# Minibinder design against ATP synthase subunit delta

The target is ATP synthase subunit delta from *Desulfomonile tiedjei*.

Target sequence: MINTTLAKRYARALVEIGTEQNALESYGDNLASIVELVNASKDFREILINPVFTKDDKKKIADDILDRMGTDRMVRNFINVLIDRKRIDQLTAIEKAFREQVDDIRGITRGEVTSAEPISQEELDRVTEALSKITGKQVLVTTKTDPYLIGGLVARVGDMAFDGTIRTQLNQLKESLKG

Starting binder sequence: MKKKESLEDLIDDIKIVLQMLLRNPEDDNPESLKKWLRRLLKILRRKLKEYGIKDEKELKKIIKAVKRVAKELAKGNSKVVDDFFDEFMEELKK

The predicted pose of the binder on its target:
């Protein structure tokens, strides 16, 4: 069971230290890499999460692996605290919360553009600019292609979704029905 | 739309930070410990401002809780922790 309130609290602690040390980007990169390893390696995941291993065993193995990855000492300390507090199973949620909190500090929000065909850089720039005007924030956009999408594109930022072609068609239908 | 956090939440947040800062075994010597304590107290001052803590009773409770945890983590350097928090309390009076 994932407790998002606890994940935000642990992430905030690392954000506080990273702010003081001007290391938020570095810590974010480190956390993301550790999450990737956990997802890619069944053995590493078992060592961290399985209660058969003692806290000392988990920390020794984690320290060795993280040192080989070149992980910042403070991020290694963070992982050890999570092991001691039995929260290491929340690592993915904690990384997500960390990234979201850093984005908030930087005035950034993340968006996704889905299109039926690969989108050109010019089209992406226009959508990104429009999303930034709507949200009042800098929008970092990832793209994906969905061949089941019938024409146009869909942009998502947070809970909002925008459809350039469907919105136009809905506006035209709305005017014809007035009333 | 300000999210109100309890004093307990603030103390818990600070304890997590403290555990991260004082976990390093290479910080057994008093000079390294003082360096880490200064970083902790800088963070503590910022969070006290953000939470709007102005009641001297509440401030003393937070400092006492943080100091207790710091002393437990710095066993062989308990006097350094005591001296440092005395200095910190004097600074807060200014």
């Amino acid at each position: 069971m994932i407790n998002t309130t606890l994940a935000k609290r642990y992430a905030r602690a690392l954000v506080e230290i990273g702010t003081e040390q001007n290391a938020l980007e570095s810590y974010g990169d480190n956390l993301a890499s550790i999450v990737e390893l956990v997802n890619a390696s069944k053995d590493f995941r078992e060592i961290l999460i399985n209660p058969v291993f003692t806290k000392d065993d988990k920390k020794k193995i984690a320290d060795d692996i993280l040192d080989r990855m070149g992980t910042d000492r403070m991020v290694r300390n963070f992982i050890n605290v999570l092991i001691d507090r039995k929260r290491i199973d929340q690592l993915t949620a904690i990384e997500k919360a960390f990234r979201e909190q850093v984005d908030d500090i930087r005035g950034i929000t993340r968006g996704e553009v889905t299109s039926a065909e690969p989108i050109s850089q010019e089209e992406l720039d226009r959508v990104t600019e429009a999303l930034s005007k709507i949200t009042g924030k800098q929008v970092l956009v990832t793209t994906k292609t969905d061949p089941y999408l019938i024409g146009g594109l869909v942009a998502r930022v947070g809970d909002m979704a925008f459809d350039g072609t469907i919105r136009t068609q809905l506006n035209q239908l709305k005017e014809s029905l007035k009333g | 739309m300000k999210k109100k956090e309890s004093l307990e939440d603030l103390i818990d947040d600070i304890k997590i930070v403290l555990q991260m800062l004082l976990r390093n075994p290479e910080d057994d010597n008093p000079e390294s410990l003082k360096k880490w304590l200064r970083r902790l107290l800088k963070i503590l001052r910022r969070k006290l401002k953000e939470y709007g803590i102005k009641d001297e009773k509440e401030l003393k409770k937070i400092i006492k809780a943080v100091k207790r945890v710091a002393k437990e983590l710095a066993k062989g350097n308990s006097k350094v922790v005591d001296d440092f928090f005395d200095e910190f309390m004097e600074e807060l009076k200014k």

All structures and outcomes below are a model's predictions, plausible but not checked by experiment.

## Step 1: R23S and E26Q

Each step mutates the parent, the best binder so far, and is compared with it. Binder R23, in helix 1, lies against target N77 and N80 and forms a salt bridge with D84, but also sits near the positive K59. Binder E26, in a loop, has no lasting target contact.

The calculation strongly disfavors the pair, and no reliable binding mode emerges. Serine is probably too short to replace the arginine's contacts, though E26Q may contribute.

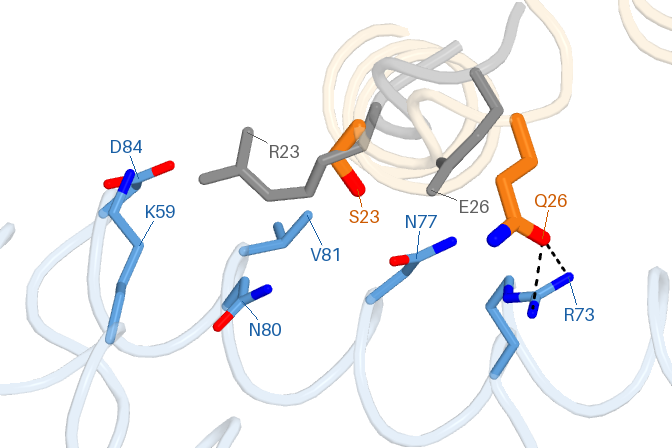
R23S and E26Q near target K59, R73, N77, N80, V81 and D84, with old side chains in gray, new ones in orange and target residues in blue. Dashes in these pictures mark polar contacts in a single prediction; the text follows the consensus of the predictions, so the two can differ.

## Step 2: R23Y and R46Q

Both mutations replace a binder arginine that forms a salt bridge: R23 with target D84, and R46, in helix 2, with target E16.

This variant is disfavored. Y23 hydrogen-bonds to target K59 and D84 and rests on N77, N80 and V81, while Q46 finds no regular partner. The binder shifts, pulling its I16 off target A13 and its V17 off target A13 and I17. That lost packing may outweigh the tyrosine's gains.

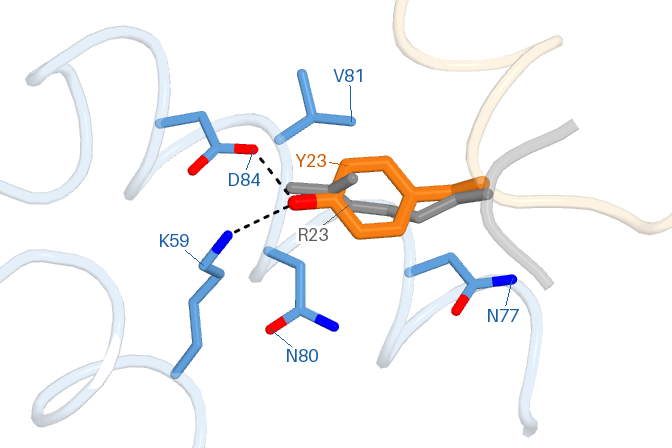
R23Y with target K59, N77, N80, V81 and D84.

## Step 3: I16N and R23K

Binder I16, in helix 1, nestles against target R9, Y10 and A13. Binder R23 bridges to target D84.

The result is strongly disfavored, and the model cannot place the binder with confidence. Lysine keeps the positive charge, so the likelier cause is a polar asparagine in a spot suited to hydrophobic packing.

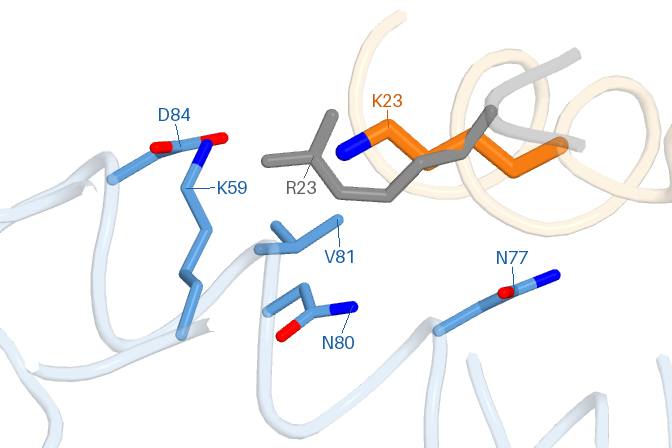
R23K with target K59, N77, N80, V81 and D84.

## Step 4: M20A and E26K

Binder M20, in helix 1, reaches into a hydrophobic patch of target A13, L14, I17, M74 and F78, with a backbone hydrogen bond to N77. Binder E26 has no consistent partner.

The calculation disfavors these mutations and gives no dependable pose. Alanine may leave the patch underfilled, but the charge reversal in the loop cannot be ruled out.

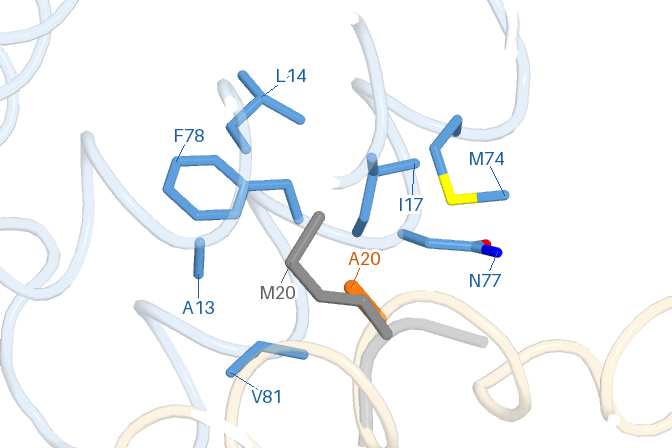
M20A with target A13, L14, I17, M74, N77, F78 and V81.

## Step 5: R23T and R46S

Small hydroxyl-bearing residues replace binder R23 and R46, the partners of target D84 and E16.

The pair is strongly disfavored, with the binder's placement left uncertain. Giving up reach and salt bridges on both helices at once may remove too much.

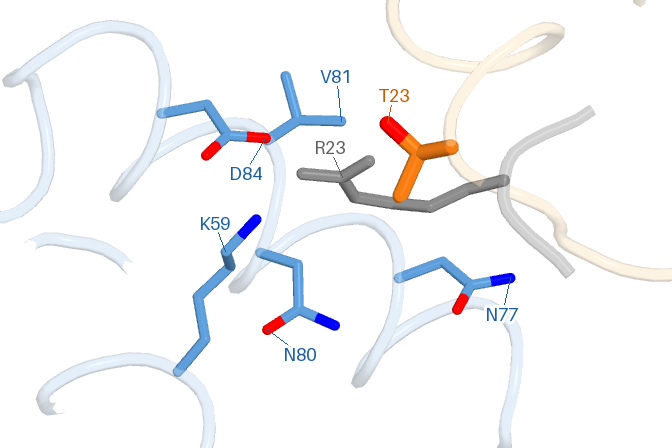
R23T with target K59, N77, N80, V81 and D84.

## Step 6: D13V and M20T

Binder D13, in helix 1, forms a salt bridge with target R9. Binder M20 occupies the patch around target I17 and F78.

The calculation strongly favors this variant, which becomes the parent. V13 packs against target R9, R12 and A13, while binder D12 picks up salt bridges to target R9 and R85. T20 touches target I17, N77 and F78 and keeps the backbone hydrogen bond. The valine seems to add nonpolar contact while a neighbor supplies the charge pairing, although the gain cannot be divided between the mutations.

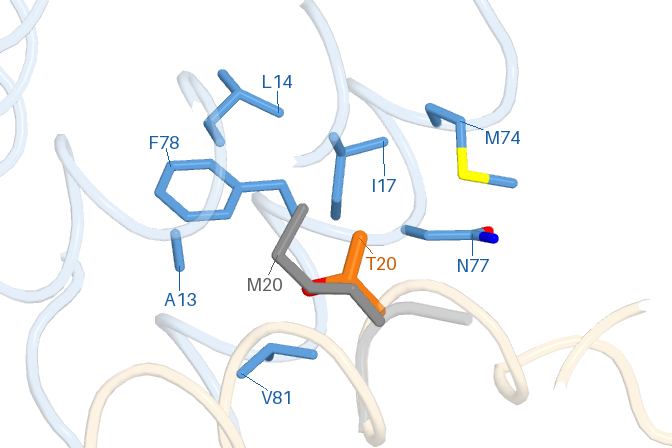
M20T with target A13, L14, I17, M74, N77, F78 and V81.

## Step 7: D9Q and R23K

Binder D9, in helix 1, pairs with target R9, and binder R23 with target D84.

Together the mutations are strongly disfavored, and no trustworthy complex is predicted. Neutral glutamine cannot form a salt bridge, which suggests that the acid at binder position 9 matters, though the lysine may share the cost.

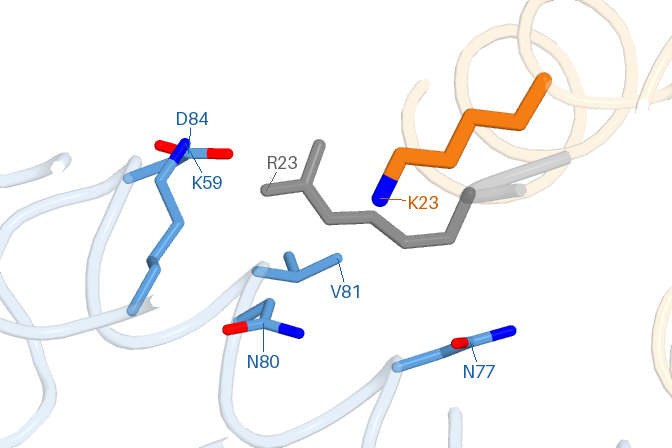
R23K, laid onto the earlier design's pose, with target K59, N77, N80, V81 and D84.

## Step 8: L21V and R23K

Binder L21, in helix 1, touches target I17. Binder R23 spans target N77, N80 and D84.

The calculation disfavors the variant. Both new residues keep their predecessors' contacts, so K23 need not disrupt the pose. Elsewhere, binder D12 and I16 lose target R85, and binder W36 loses target M74. Shorter side chains may subtly alter the fit, but the direct contacts do not explain the result.

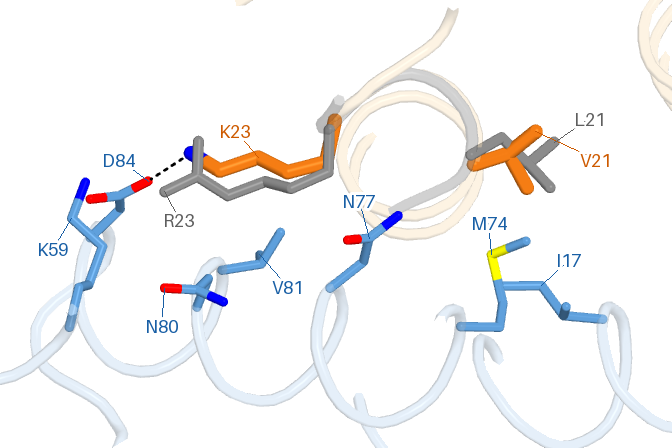
R23K and L21V with target I17, K59, M74, N77, N80, V81 and D84.

## Step 9: I16V and E50L

In this parent, binder I16 contacts target Y10, A13 and R85. Binder E50, in helix 2, lies near the similarly charged target E16.

This combination is strongly disfavored. V16 keeps target Y10 and A13 but no longer reaches R85, and binder D12 also loses its bridge to that arginine. L50 makes no lasting contact. The smaller valine may fit less well, or E50 may have a role that its contacts do not show.

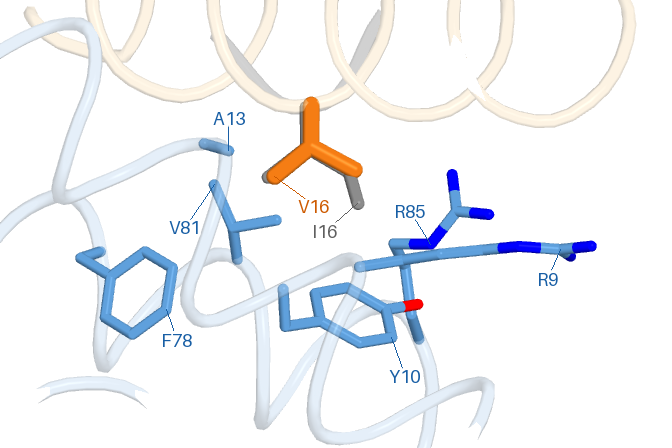
I16V with target R9, Y10, A13, F78, V81 and R85.

## Step 10: R46L and E50W

Binder R46 and E50 both face target E16, the first in a salt bridge and the second as a like charge.

The calculation strongly disfavors the pair. Neither new side chain engages the target consistently, although binder E26 gains a salt bridge to target R73. Hydrophobic groups at this charged edge probably stay exposed and offer little in return for the lost pairing.

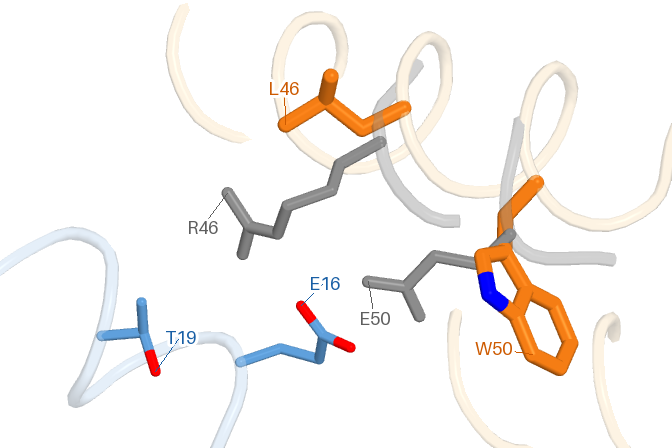
R46L and E50W with target E16 and T19.

## Step 11: I16R and R23K

Binder I16 rests on target Y10, A13 and R85, while binder R23 pairs with target D84.

The variant is strongly disfavored and has no well-defined pose. Since K23 gave an intact complex in step 8, the main suspect is binder R16, which brings bulk and positive charge to a packing site flanked by target arginines.

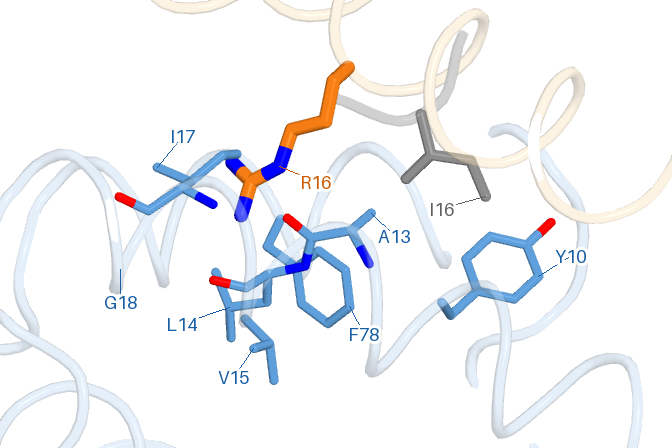
I16R, laid onto the earlier design's pose, with target Y10, A13, L14, V15, I17, G18 and F78.

## Step 12: D9Y and R23H

Aromatic rings replace binder D9 and R23, which form salt bridges with target R9 and D84 respectively.

These mutations are disfavored by the calculation. Y9 leans on target R9 and R12, and H23 on target N77 and N80, but both bridges disappear. Binder D12, I16 and Q19 also lose target R85. Ring packing apparently does not make up for the missing polar interactions.

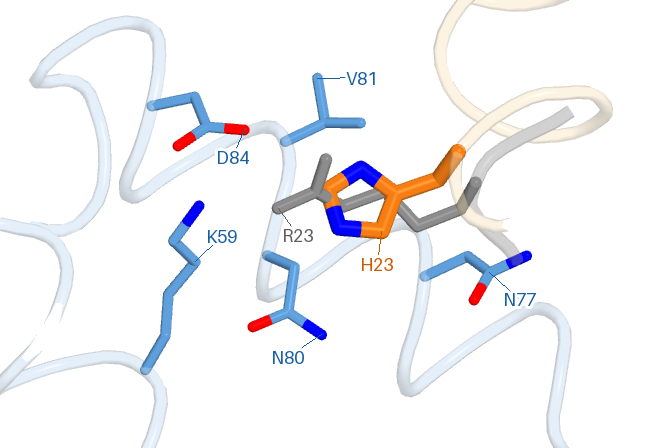
R23H with target K59, N77, N80, V81 and D84.

## Step 13: V13A and R46H

Binder V13 covers target R9, R12 and A13, and binder R46 pairs with target E16.

The calculation disfavors this variant. Binder A13 reaches only target R9, and H46 has no stable partner. New salt bridges, from binder E26 to target R73 and binder E50 to target R12, do not rescue it. The reduced coverage at binder position 13 plausibly accounts for part of the loss.

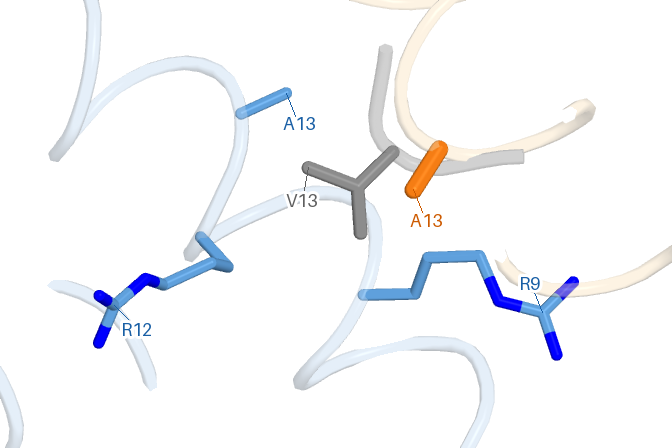
V13A with target R9, R12 and A13.

## Step 14: T20V and R46I

Binder T20 sits against target I17, N77 and F78, with a backbone hydrogen bond to N77. Binder R46 bridges to target E16.

The variant is neither favored nor disfavored, and the parent stays. V20 keeps the threonine's contacts and adds target V81, while I46 makes no regular contact. Binder D12, I16 and Q19 lose target R85. Either the R46 bridge is dispensable or the valine's packing offsets its loss.

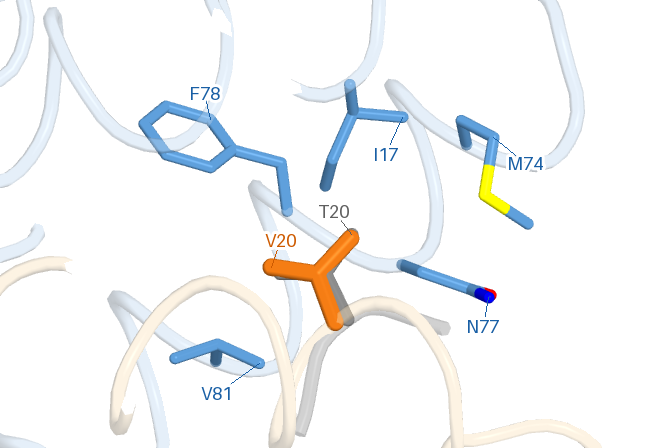
T20V with target I17, M74, N77, F78 and V81.

## Step 15: D12Y and K47W

Binder D12, in helix 1, forms salt bridges with target R9 and R85. Binder K47, in helix 2, pairs with target E16 and lies near the positive R12.

The pair is disfavored. Y12 settles against target L6, R9 and Y10, whereas W47 only grazes target R12 and E16. Binder I16 and Q19 lose target R85 too. Trading charge pairs on both helices for aromatic bulk is the likely cost.

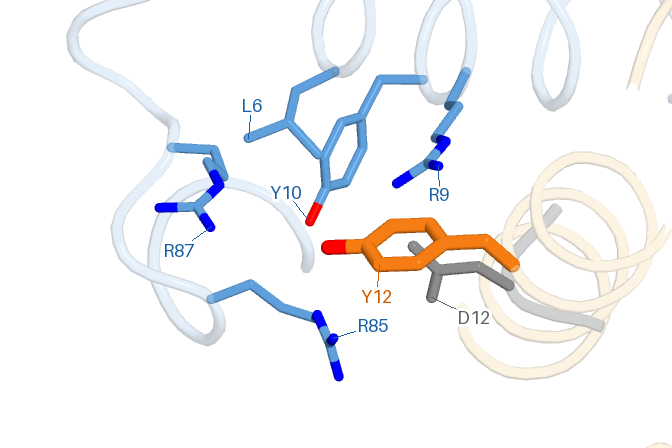
D12Y with target L6, R9, Y10, R85 and R87.

## Step 16: Q19R and R23E

Binder Q19, in helix 1, touches target V81 and hydrogen-bonds to R85. Binder R23 lies between target D84, its salt-bridge partner, and the like-charged K59.

The calculation favors these mutations, and the variant becomes the parent. E23 bridges to target K59 and packs against N77, N80 and V81, though it now sits near the acidic D84. R19 lies along target V81 and R85 despite sharing the latter's charge. Binder D12 and I16 lose target R85, while binder I16 regains target R9. The switch of salt-bridge partner and the packing of long side chains may both help, but neither mutation is tested alone.

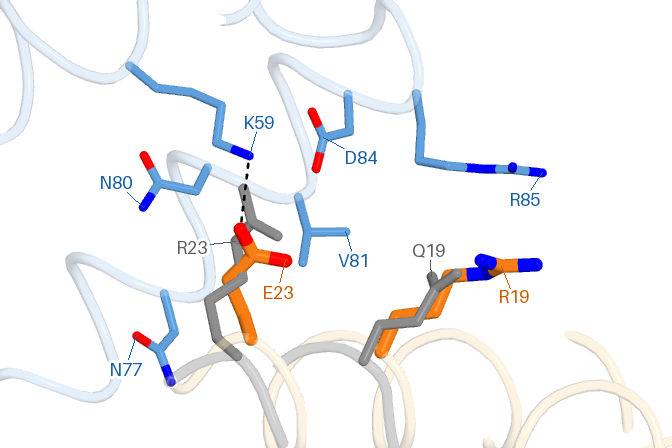
R23E and Q19R with target K59, N77, N80, V81, D84 and R85.

## Step 17: R19S and W36R

Binder R19 lies along target V81 and R85, and binder W36, in helix 2, rests on target M74.

The calculation strongly disfavors the variant and finds no convincing pose. Serine probably lacks the reach of R19, and a charged arginine is a poor substitute for tryptophan against methionine. Either could be responsible.

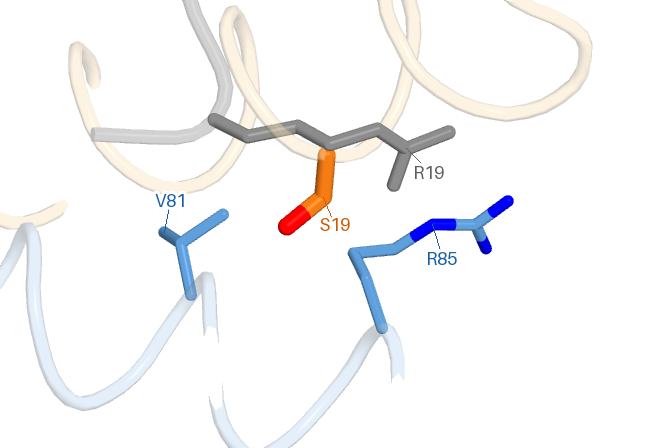
R19S with target V81 and R85.

## The final design and what the target wants

The best design overall comes from step 16 and carries D13V, Q19R, M20T and R23E. It is strongly favored over the starting binder, and its interface is predicted with confidence.

Final binder sequence: MKKKESLEDLIDVIKIVLRTLLENPEDDNPESLKKWLRRLLKILRRKLKEYGIKDEKELKKIIKAVKRVAKELAKGNSKVVDDFFDEFMEELKK

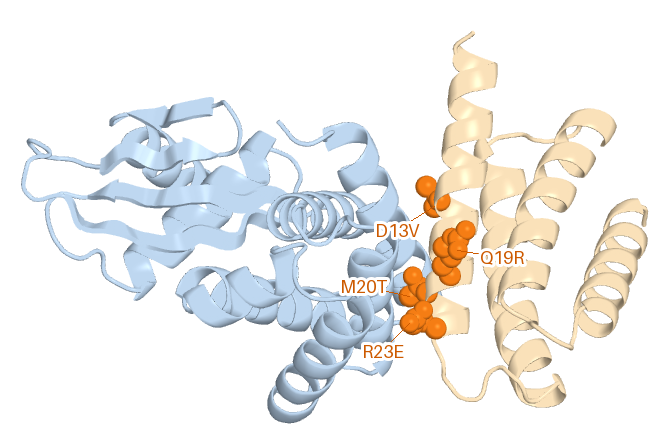
The final complex, with the target in pale blue, the binder in pale orange and the side chains that differ from the start as orange spheres.

The predictions favor a largely nonpolar face on binder helix 1, in which V13, I16, V17, T20 and L21 cover target Y10, A13, I17, M74 and F78, supported by binder W36 and I43 from helix 2. Binder position 13 appears to suit valine, position 16 isoleucine, and position 20 a compact branched residue such as threonine or valine.

Around this core, the predictions favor acids at binder positions 9 and 12, facing target R9. They also favor long side chains at binder positions 19 and 23, best as arginine along target V81 and R85 together with glutamate beside target K59. On helix 2, binder R39 pairs with target E20, and binder R46 and K47 with target E16, although R46 can be lost without net cost alongside T20V.

Because every step combines mutations, the warnings for individual positions are inferences. The predictions argue against polar or smaller residues at binder position 16, alanine at 13 or 20, serine or threonine at 23, and hydrophobic replacements for the charged residues at 9, 12, 47 and 50.